Scientist: The target is the CRISPR-associated exonuclease Cas4 from Thermoactinomyces.

Target sequence: MYSDATGAGKVLVNKKWGIRGKPDEIWKMKDGTYFVVEYKSGMLKRTHPYDGDRLQLAAYFLLVEETYQAKKIRGEIRYQNRVCKVEWTPQLKEQLLTVIQQMREVEQTNETRVNIYMPKCRQCEFYKVSCTKV

Starting minibinder sequence: SNFFITEPTKRKDKDGNPIVVFVVGFRDVDGKLRVVKVVAPDSEADESVKRVTDMFELLDRKQLQ

The predicted pose of the binder on its target:
């Protein structure tokens, strides 16, 4: 499997959903799949990636989808001790869009500090996610 | 990076002053997604986005999650 770096360190925008972010690495694989790599400085101390990391990677999938008109997107989260492969599924996208909507609602409040409720999606933790030891 | 933001939107505060608002989503020390709202004068919008994103980029590199 070969890849070329296409978007390392660039700020990307998704205007439809109104987010921006800066993925660590973006590769275009020979089969046309876009592959997003995110590096984490800490250890993974459970069997599945942390929810915040998974959702942050999902935000980058959404950015890549818009920027490159990508049809197939996968990625991985590289912890110091584990590499977790994640696929861009409709279930993960639904969870991310719910989070983005809550962030938009936070913009409408007068509060300076807001906690949001993370929607529970047990399938999003396990479906098309696998972690291996480094 | 270990964060993403909503695109800044222009609003007015309760006194009618022009402001911009955006929200930062980041992974906290417990591994959960946390959000924080940022409000700045509209005249400082670009500087505020840069200052905040630079701060989160620095935290990412220093392993202060």
């Amino acid at each position: 499997m070969y890849s070329d770096a296409t978007g390392a360190g660039k700020v990307l925008v998704n205007k439809k959903w109104g987010i921006r972010g800066k993925p660590d690495e973006i590769w275009k694989m020979k089969d046309g799949t876009y592959f997003v790599v995110e590096y984490k400085s800490g250890m993974l101390k459970r069997t599945h990636p942390y929810d915040g990391d998974r959702l942050q990677l999902a935000a980058y999938f959404l950015l890549v989808e818009e920027t490159y008109q990508a049809k197939k997107i996968r990625g991985e989260i590289r912890y110091q001790n584990r590499v977790c492969k994640v696929e861009w599924t409709p279930q993960l996208k639904e969870q991310l869009l719910t989070v983005i909507q809550q962030m938009r609602e936070v913009e409408q409040t007068n509060e300076t500090r807001v906690n949001i409720y993370m929607p529970k999606c047990r399938q999003c933790e396990f479906y098309k996610v696998s972690c291996t030891k480094v | 990076s270990n964060f993403f933001i909503t695109e800044p939107t222009k609003r007015k505060d309760k006194d009618g002053n022009p402001i911009v608002v955006f929200v930062v989503g980041f992974r906290d020390v417990d591994g959960k997604l946390r959000v924080v709202k940022v409000v700045a004068p509209d005249s400082e919008a670009d500087e505020s986005v840069k200052r905040v994103t630079d701060m989160f980029e620095l935290l990412d590199r220093k392993q202060l999650q």

All structures and outcomes here are computed predictions of the interface, not measurements.

Scientist: What does Arg27Glu do to the binder? Arg27 lies against the target's Tyr50, Gly52 and Asp53, forming a salt bridge with the aspartate.

Colleague: The design is far less likely to bind, by the model, and has no reliable placement on the target. Reversing the charge probably turns attraction to Asp53 into repulsion. The starting sequence remains the parent, the design that substitutions are made in and compared with.

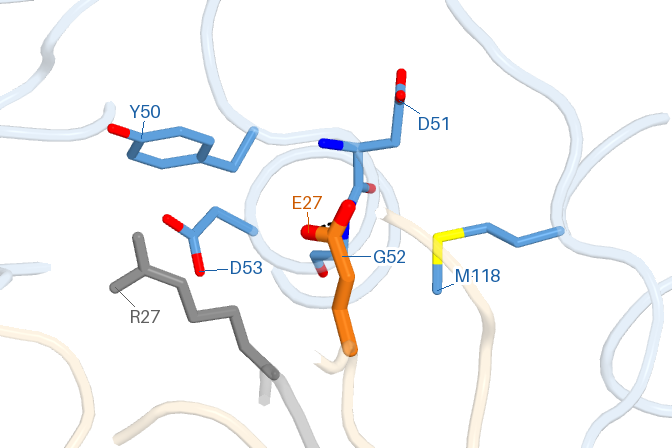
Arg27Glu near target Tyr50, Gly52 and Asp53, with the old side chain gray, the new one orange and target residues blue. Dashes in these pictures mark polar contacts in a single prediction; only those that persist from model to model count as bonds in the text.

Scientist: And Ile5Val? Ile5, in the binder's first strand, rests against target Arg20 and makes a backbone hydrogen bond with it.

Colleague: That is predicted to impair binding, so it is dropped. Valine keeps both interactions, but being shorter, it may cover less of the arginine's side chain.

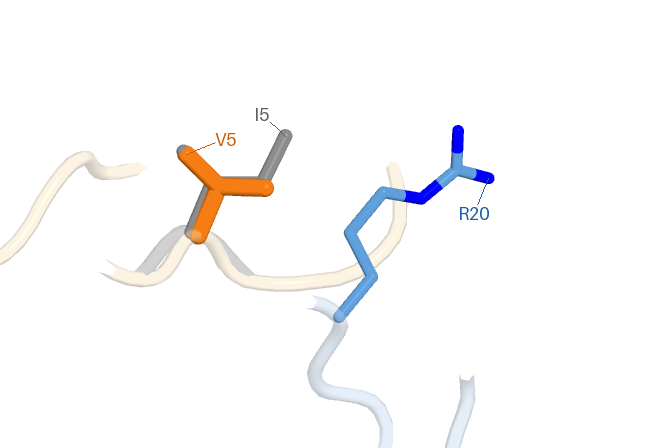
Ile5Val beside target Arg20.

Scientist: How about Phe4Asn + Glu57Leu? Phe4 nestles among target Ile19, Gln56, Ala59 and Met103, while Glu57, on the binder's helix, only grazes target Lys22.

Colleague: The calculation strongly disfavors the pair and finds no dependable pose. I suspect the loss of a large hydrophobic anchor at position 4, though the two effects can't be separated.

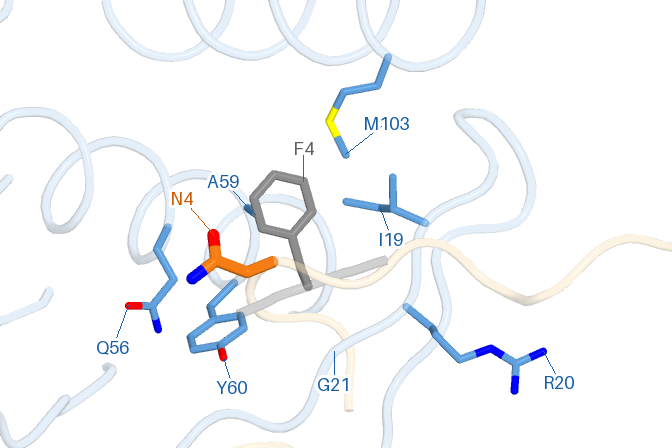
Phe4Asn laid onto the parent's pose, near target Ile19, Gln56, Ala59 and Met103.

Scientist: What about Glu7Lys? From a binder loop, Glu7 touches target Val13 and Gly18, bonds to the Gly18 backbone and forms a salt bridge with target Arg20.

Colleague: The design is predicted to bind much more weakly, with no settled position. Lysine cannot make that salt bridge and probably repels Arg20.

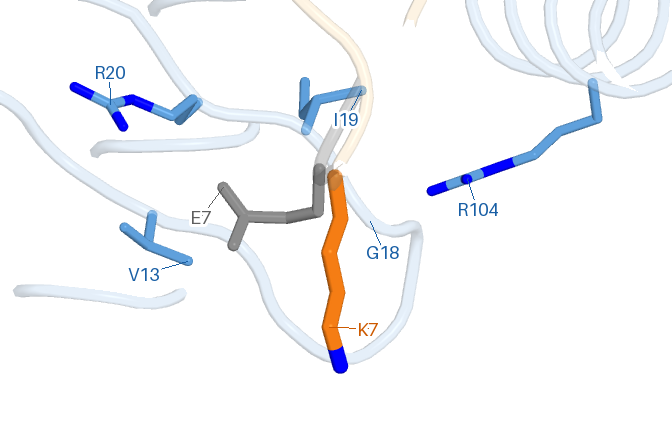
Glu7Lys near target Val13, Gly18 and Arg20.

Scientist: And Glu7Trp, putting an uncharged ring in place of the same glutamate?

Colleague: It is computed to be highly unfavorable, again without a trustworthy pose. Since a neutral residue also does badly, the acid itself seems valuable, although tryptophan's bulk could contribute.

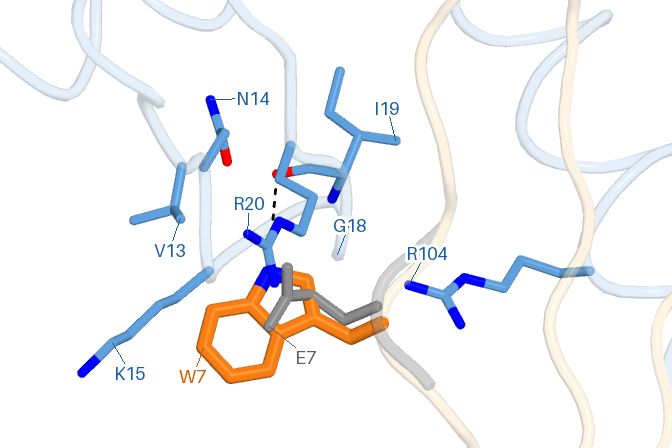
Glu7Trp near target Val13, Lys15, Gly18 and Arg20.

Scientist: What happens with Gln65Met? The binder's last residue just brushes target Ser41.

Colleague: Predicted binding is essentially unchanged, and the parent stays. Methionine finds no lasting partner. Binder Asn2 loosens against target Lys40, and binder Gly31 loses its backbone bond to target Asp51, apparently at little cost.

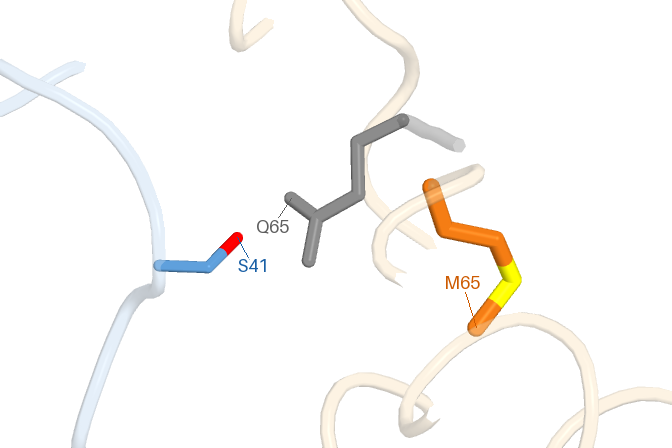
Gln65Met near target Ser41.

Scientist: Consider Ile5Phe + Lys37Ile. Ile5 is the neighbor of target Arg20, and Lys37, in the binder's fourth strand, touches target Val106 and hydrogen-bonds to the backbone of target Thr109.

Colleague: Together they are predicted to impair binding severely. Phe5 retains the Arg20 contacts. Ile37 still meets Val106 but loses the Thr109 bond and pairs with the backbone of target Ser130. Binder Val35 trades target Ile116 for Thr132, and binder Lys32 comes near the like-charged target Lys133. That rearrangement may be costly, but neither substitution can be blamed alone.

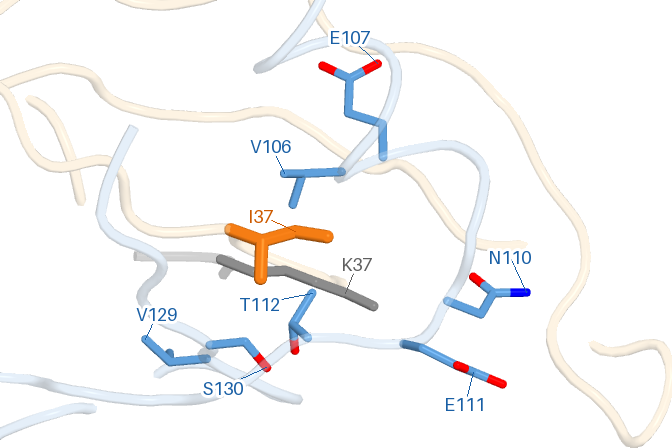
Lys37Ile near target Val106, Glu107 and Ser130.

Scientist: How does Glu7Arg + Val35Ile fare? Glu7 has its salt bridge to target Arg20, and Val35, in the fourth strand, leans on target Met103 and Ile116.

Colleague: By the model, this design is much less likely to bind. Arg7 holds on to target Gly18 but loses Val13 and the salt bridge, while Ile35 additionally reaches target Val106 and Val114. Given the other position 7 designs, the missing acid is the likelier cause.

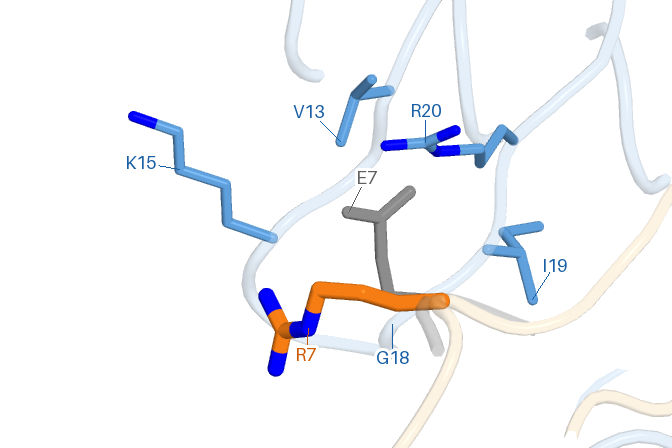
Glu7Arg near target Val13, Gly18 and Arg20.

Scientist: And Arg11Gln? Arg11, in the binder's second strand, has a salt bridge to target Glu107 and a hydrogen bond to target Gln108.

Colleague: The calculation is about neutral, so the parent is kept. Glutamine only skims those residues. The arginine's interactions may be exposed enough that water replaces them cheaply.

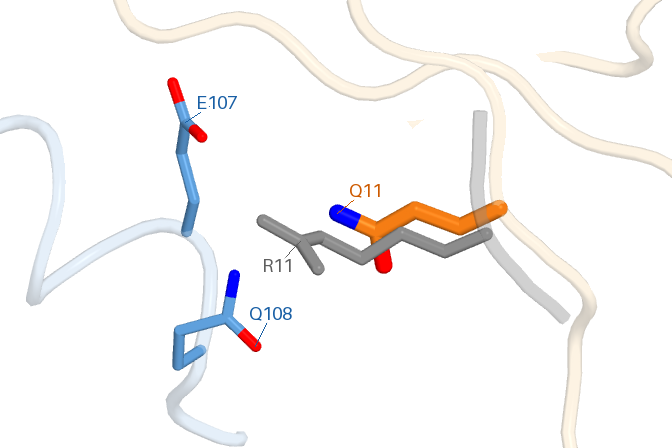
Arg11Gln near target Glu107 and Gln108.

Scientist: What of Phe3Met + Val35Glu? The backbone of Phe3 hydrogen-bonds to target Tyr60, and Val35 sits against target Met103 and Ile116.

Colleague: Far weaker binding is predicted, and the placement becomes uncertain. Methionine could in principle keep a backbone bond, so I suspect the charge pushed into a hydrophobic patch at position 35, though it isn't isolated.

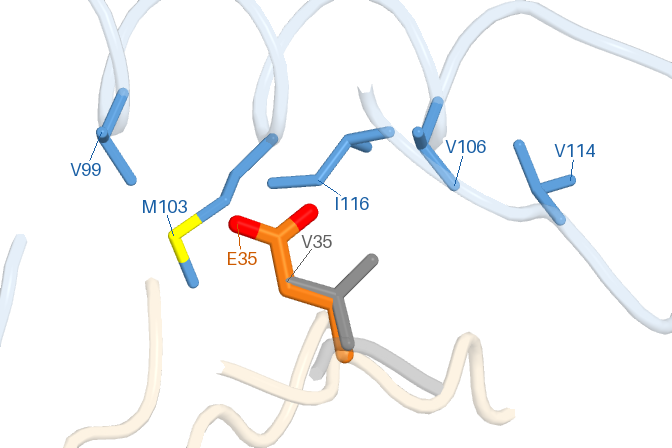
Val35Glu laid onto the parent's pose, near target Met103, Val106, Val114 and Ile116.

Scientist: And Phe3Gly + Leu33Asp? Phe3 has that bond to target Tyr60, while Leu33, in the fourth strand, contacts target Leu55 and Met118.

Colleague: This pair is heavily disfavored by the calculation, with no convincing pose. Aspartate is a poor match for those greasy neighbors, and glycine may loosen the binder's opening loop. Either could be responsible.

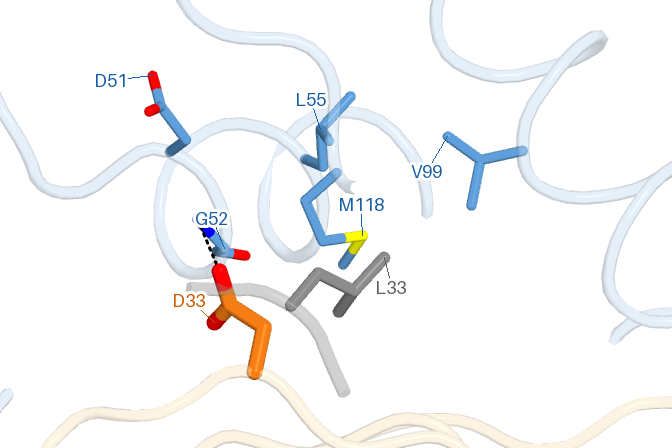
Leu33Asp near target Asp51, Leu55 and Met118.

Scientist: What does Gln63Ile do? Gln63, late in the binder's helix, makes only glancing contact with target Ser41.

Colleague: The design is about as likely to bind as the parent, by the model, and isn't retained. Isoleucine has no steady partner, as fits a peripheral position. The bonds from binder Arg11 to target Gln108 and binder Gly31 to target Asp51 drop out with little apparent effect.

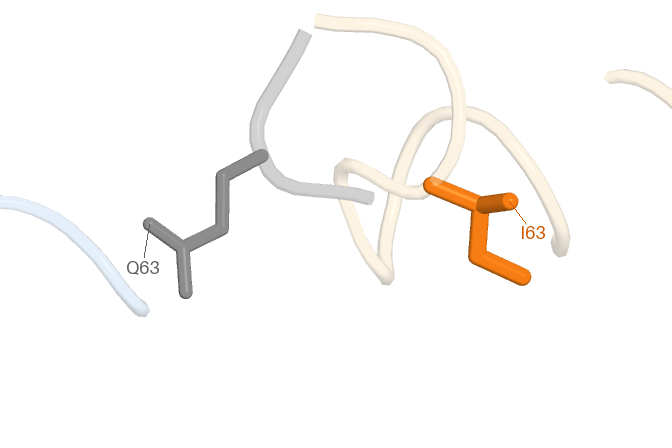
Gln63Ile with the old binder laid onto the new pose and no target residue close enough to draw.

Scientist: How about Ile5Gln + Val35Ile? Ile5 lies along target Arg20, and Val35 against target Met103 and Ile116.

Colleague: The combination is predicted to improve binding and becomes the parent. Gln5 preserves the Arg20 contacts. Ile35 now meets target Gln102, Met103, Val106 and Val114, though not Ile116, and binder Leu33 gains target Gly52. Binder Phe4 slips off target Ile19, and Asn2 again loosens against target Lys40. Fuller packing at position 35 is a plausible reason, but the credit can't be divided.

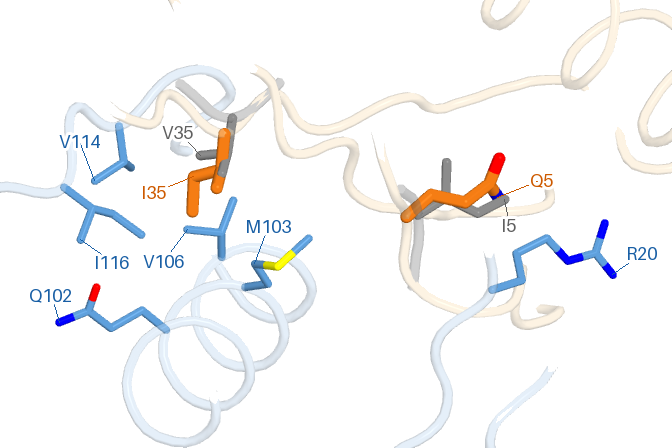
Ile5Gln and Val35Ile with target Arg20, Gln102, Met103, Val106 and Val114.

Scientist: From there, what about Phe4Leu + Leu64Val? Phe4 now touches target Gln56, Ala59, Leu96 and Met103, and Leu64, on the helix, touches target Ser41.

Colleague: They are computed to be very unfavorable, leaving no reliable pose. Leucine may be too small to fill the ring's pocket, although the helix substitution could share the blame.

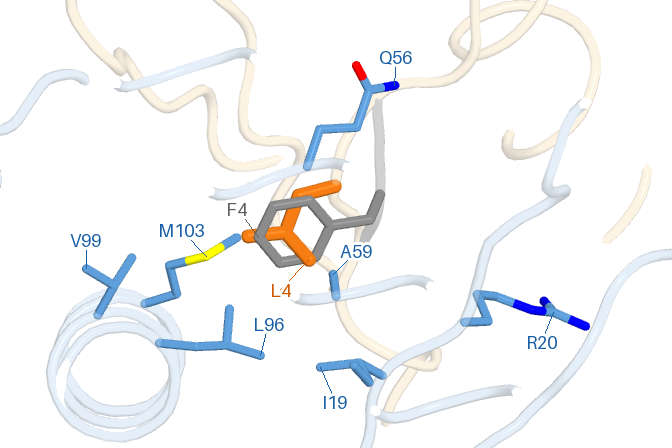
Phe4Leu near target Gln56, Ala59, Leu96 and Met103.

Scientist: And Ala45Arg, at a helix position with no lasting target contact?

Colleague: It makes no real difference to predicted binding, and the parent stands. Arginine doesn't engage the target either, which probably explains it.

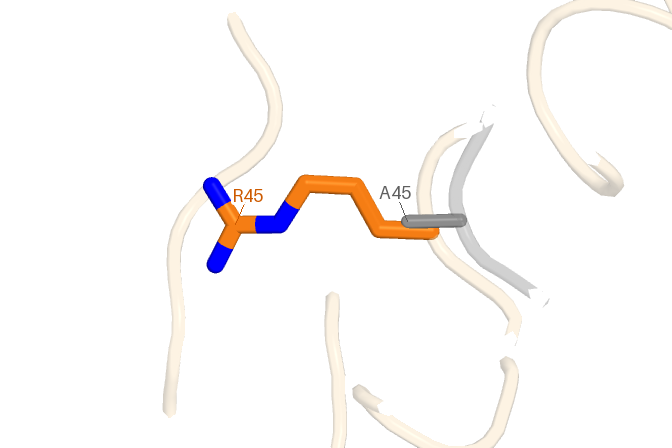
Ala45Arg, with no target residue close enough to draw.

Scientist: What does Gln5Met do? Gln5 has the backbone bond and side-chain contact with target Arg20.

Colleague: The design is predicted to bind more tightly and takes over as the parent. The contacts are the same, so they don't explain the gain. Perhaps a long, flexible, nonpolar side chain lies better along the arginine's carbon stem.

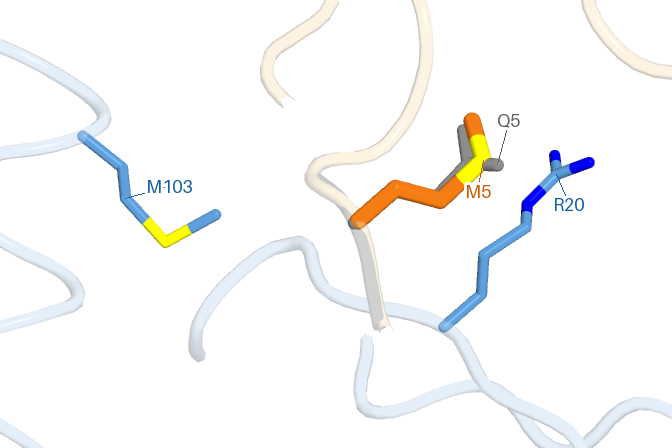
Gln5Met near target Arg20 and Met103.

Scientist: How does Arg34Lys + Ile35Arg fare? Arg34 lies against the like-charged target Arg113. In this parent, Ile35 contacts target Met103, Val106, Val114 and Ile116, with a backbone bond to Val114.

Colleague: The calculation disfavors the pair, so it is set aside. Lys34 has no steady partner. Arg35 keeps the hydrophobic neighbors but loses the backbone bond. Binder Leu33 leaves target Val99, while binder Thr9 gains a hydrogen bond to target Arg104. A charge probably suits this patch poorly, though position 34 may also matter.

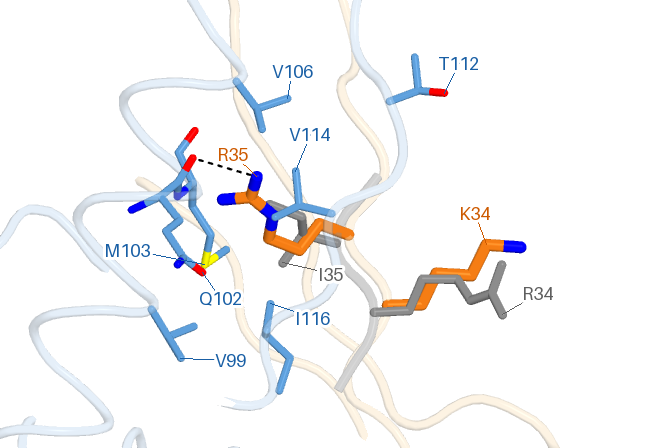
Arg34Lys and Ile35Arg near target Met103, Val106, Val114 and Ile116.

Scientist: And Phe22Val? Phe22, in the binder's third strand, has only a faint contact with target Glu107.

Colleague: Weaker binding is predicted, and the parent stays. Valine makes no stable contact. Elsewhere, binder Lys37 leaves target Glu107 for the Glu111 backbone, binder Thr9 bonds to Glu107, and binder Gln63 lets go of target Ser41. These shifts give no clear explanation, but the ring may support the binder's own fold.

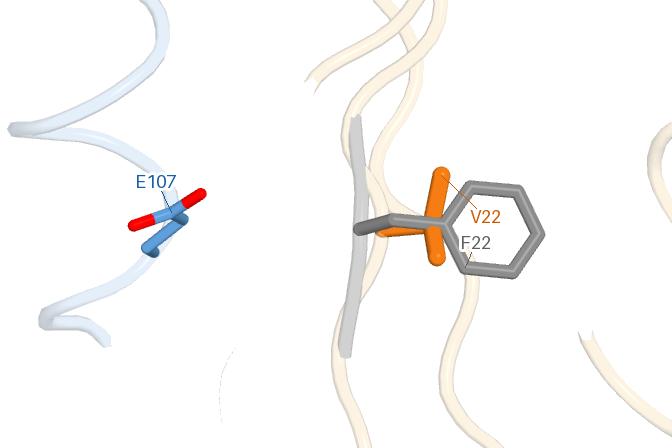
Phe22Val near target Glu107.

Scientist: What about Phe4Asp? Here the ring sits among target Gln56, Ala59 and Met103.

Colleague: The design is far less likely to bind, by the model, and no credible pose emerges. This substitution stands alone, so position 4 itself matters. A small acid presumably leaves the pocket unfilled and buries a charge.

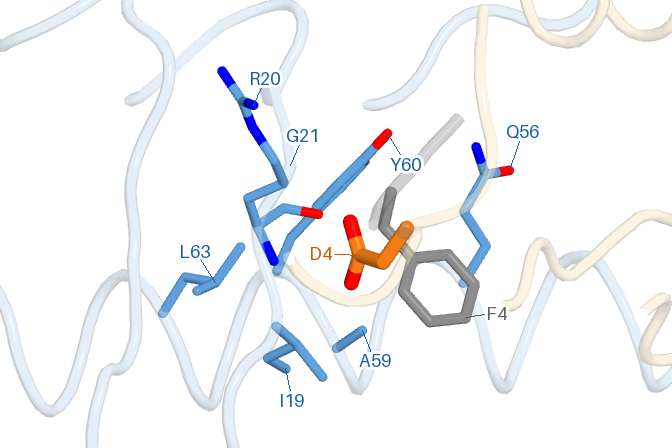
Phe4Asp near target Ile19, Gln56 and Ala59.

Scientist: Which design is best overall?

Colleague: The one carrying Ile5Met + Val35Ile relative to the start. It is predicted to bind far more tightly than the starting design, with a confidently modelled interface.

Final sequence: SNFFMTEPTKRKDKDGNPIVVFVVGFRDVDGKLRIVKVVAPDSEADESVKRVTDMFELLDRKQLQ

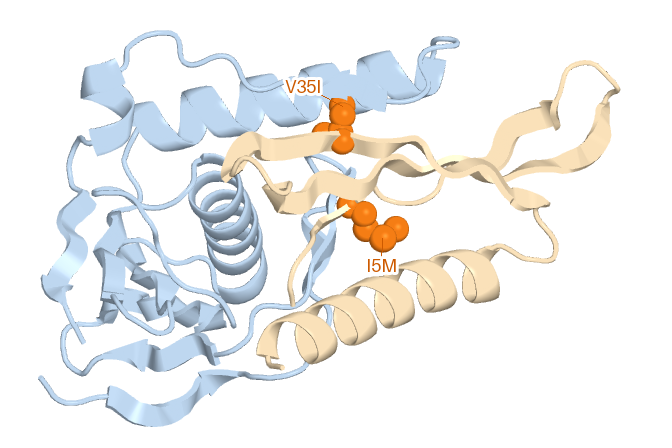
The final complex, with the target pale blue, the binder pale orange and the side chains that differ from the start as orange spheres.

Scientist: So what does this target want from a binder?

Colleague: The predictions favor backbone pairing with target Gly18, Arg20 and Lys22, anchored by a large hydrophobic residue at binder position 4, where nothing tried matches phenylalanine. They favor an acid at position 7 facing target Arg20 and a positive residue at 27 facing target Asp53. At position 5, methionine beats glutamine, and valine trails isoleucine. Leucine at 33 and isoleucine at 35 appear to suit the target's hydrophobic surface from Leu55 to Met103, Val106 and Val114, though that evidence comes from paired substitutions.

Binder positions 11, 45, 63 and 65 tolerate the changes tried. The predictions argue against reversing the charges at 7 or 27, shrinking Phe4 or Phe22, and placing charges at 4 or, less certainly, at 33 and 35.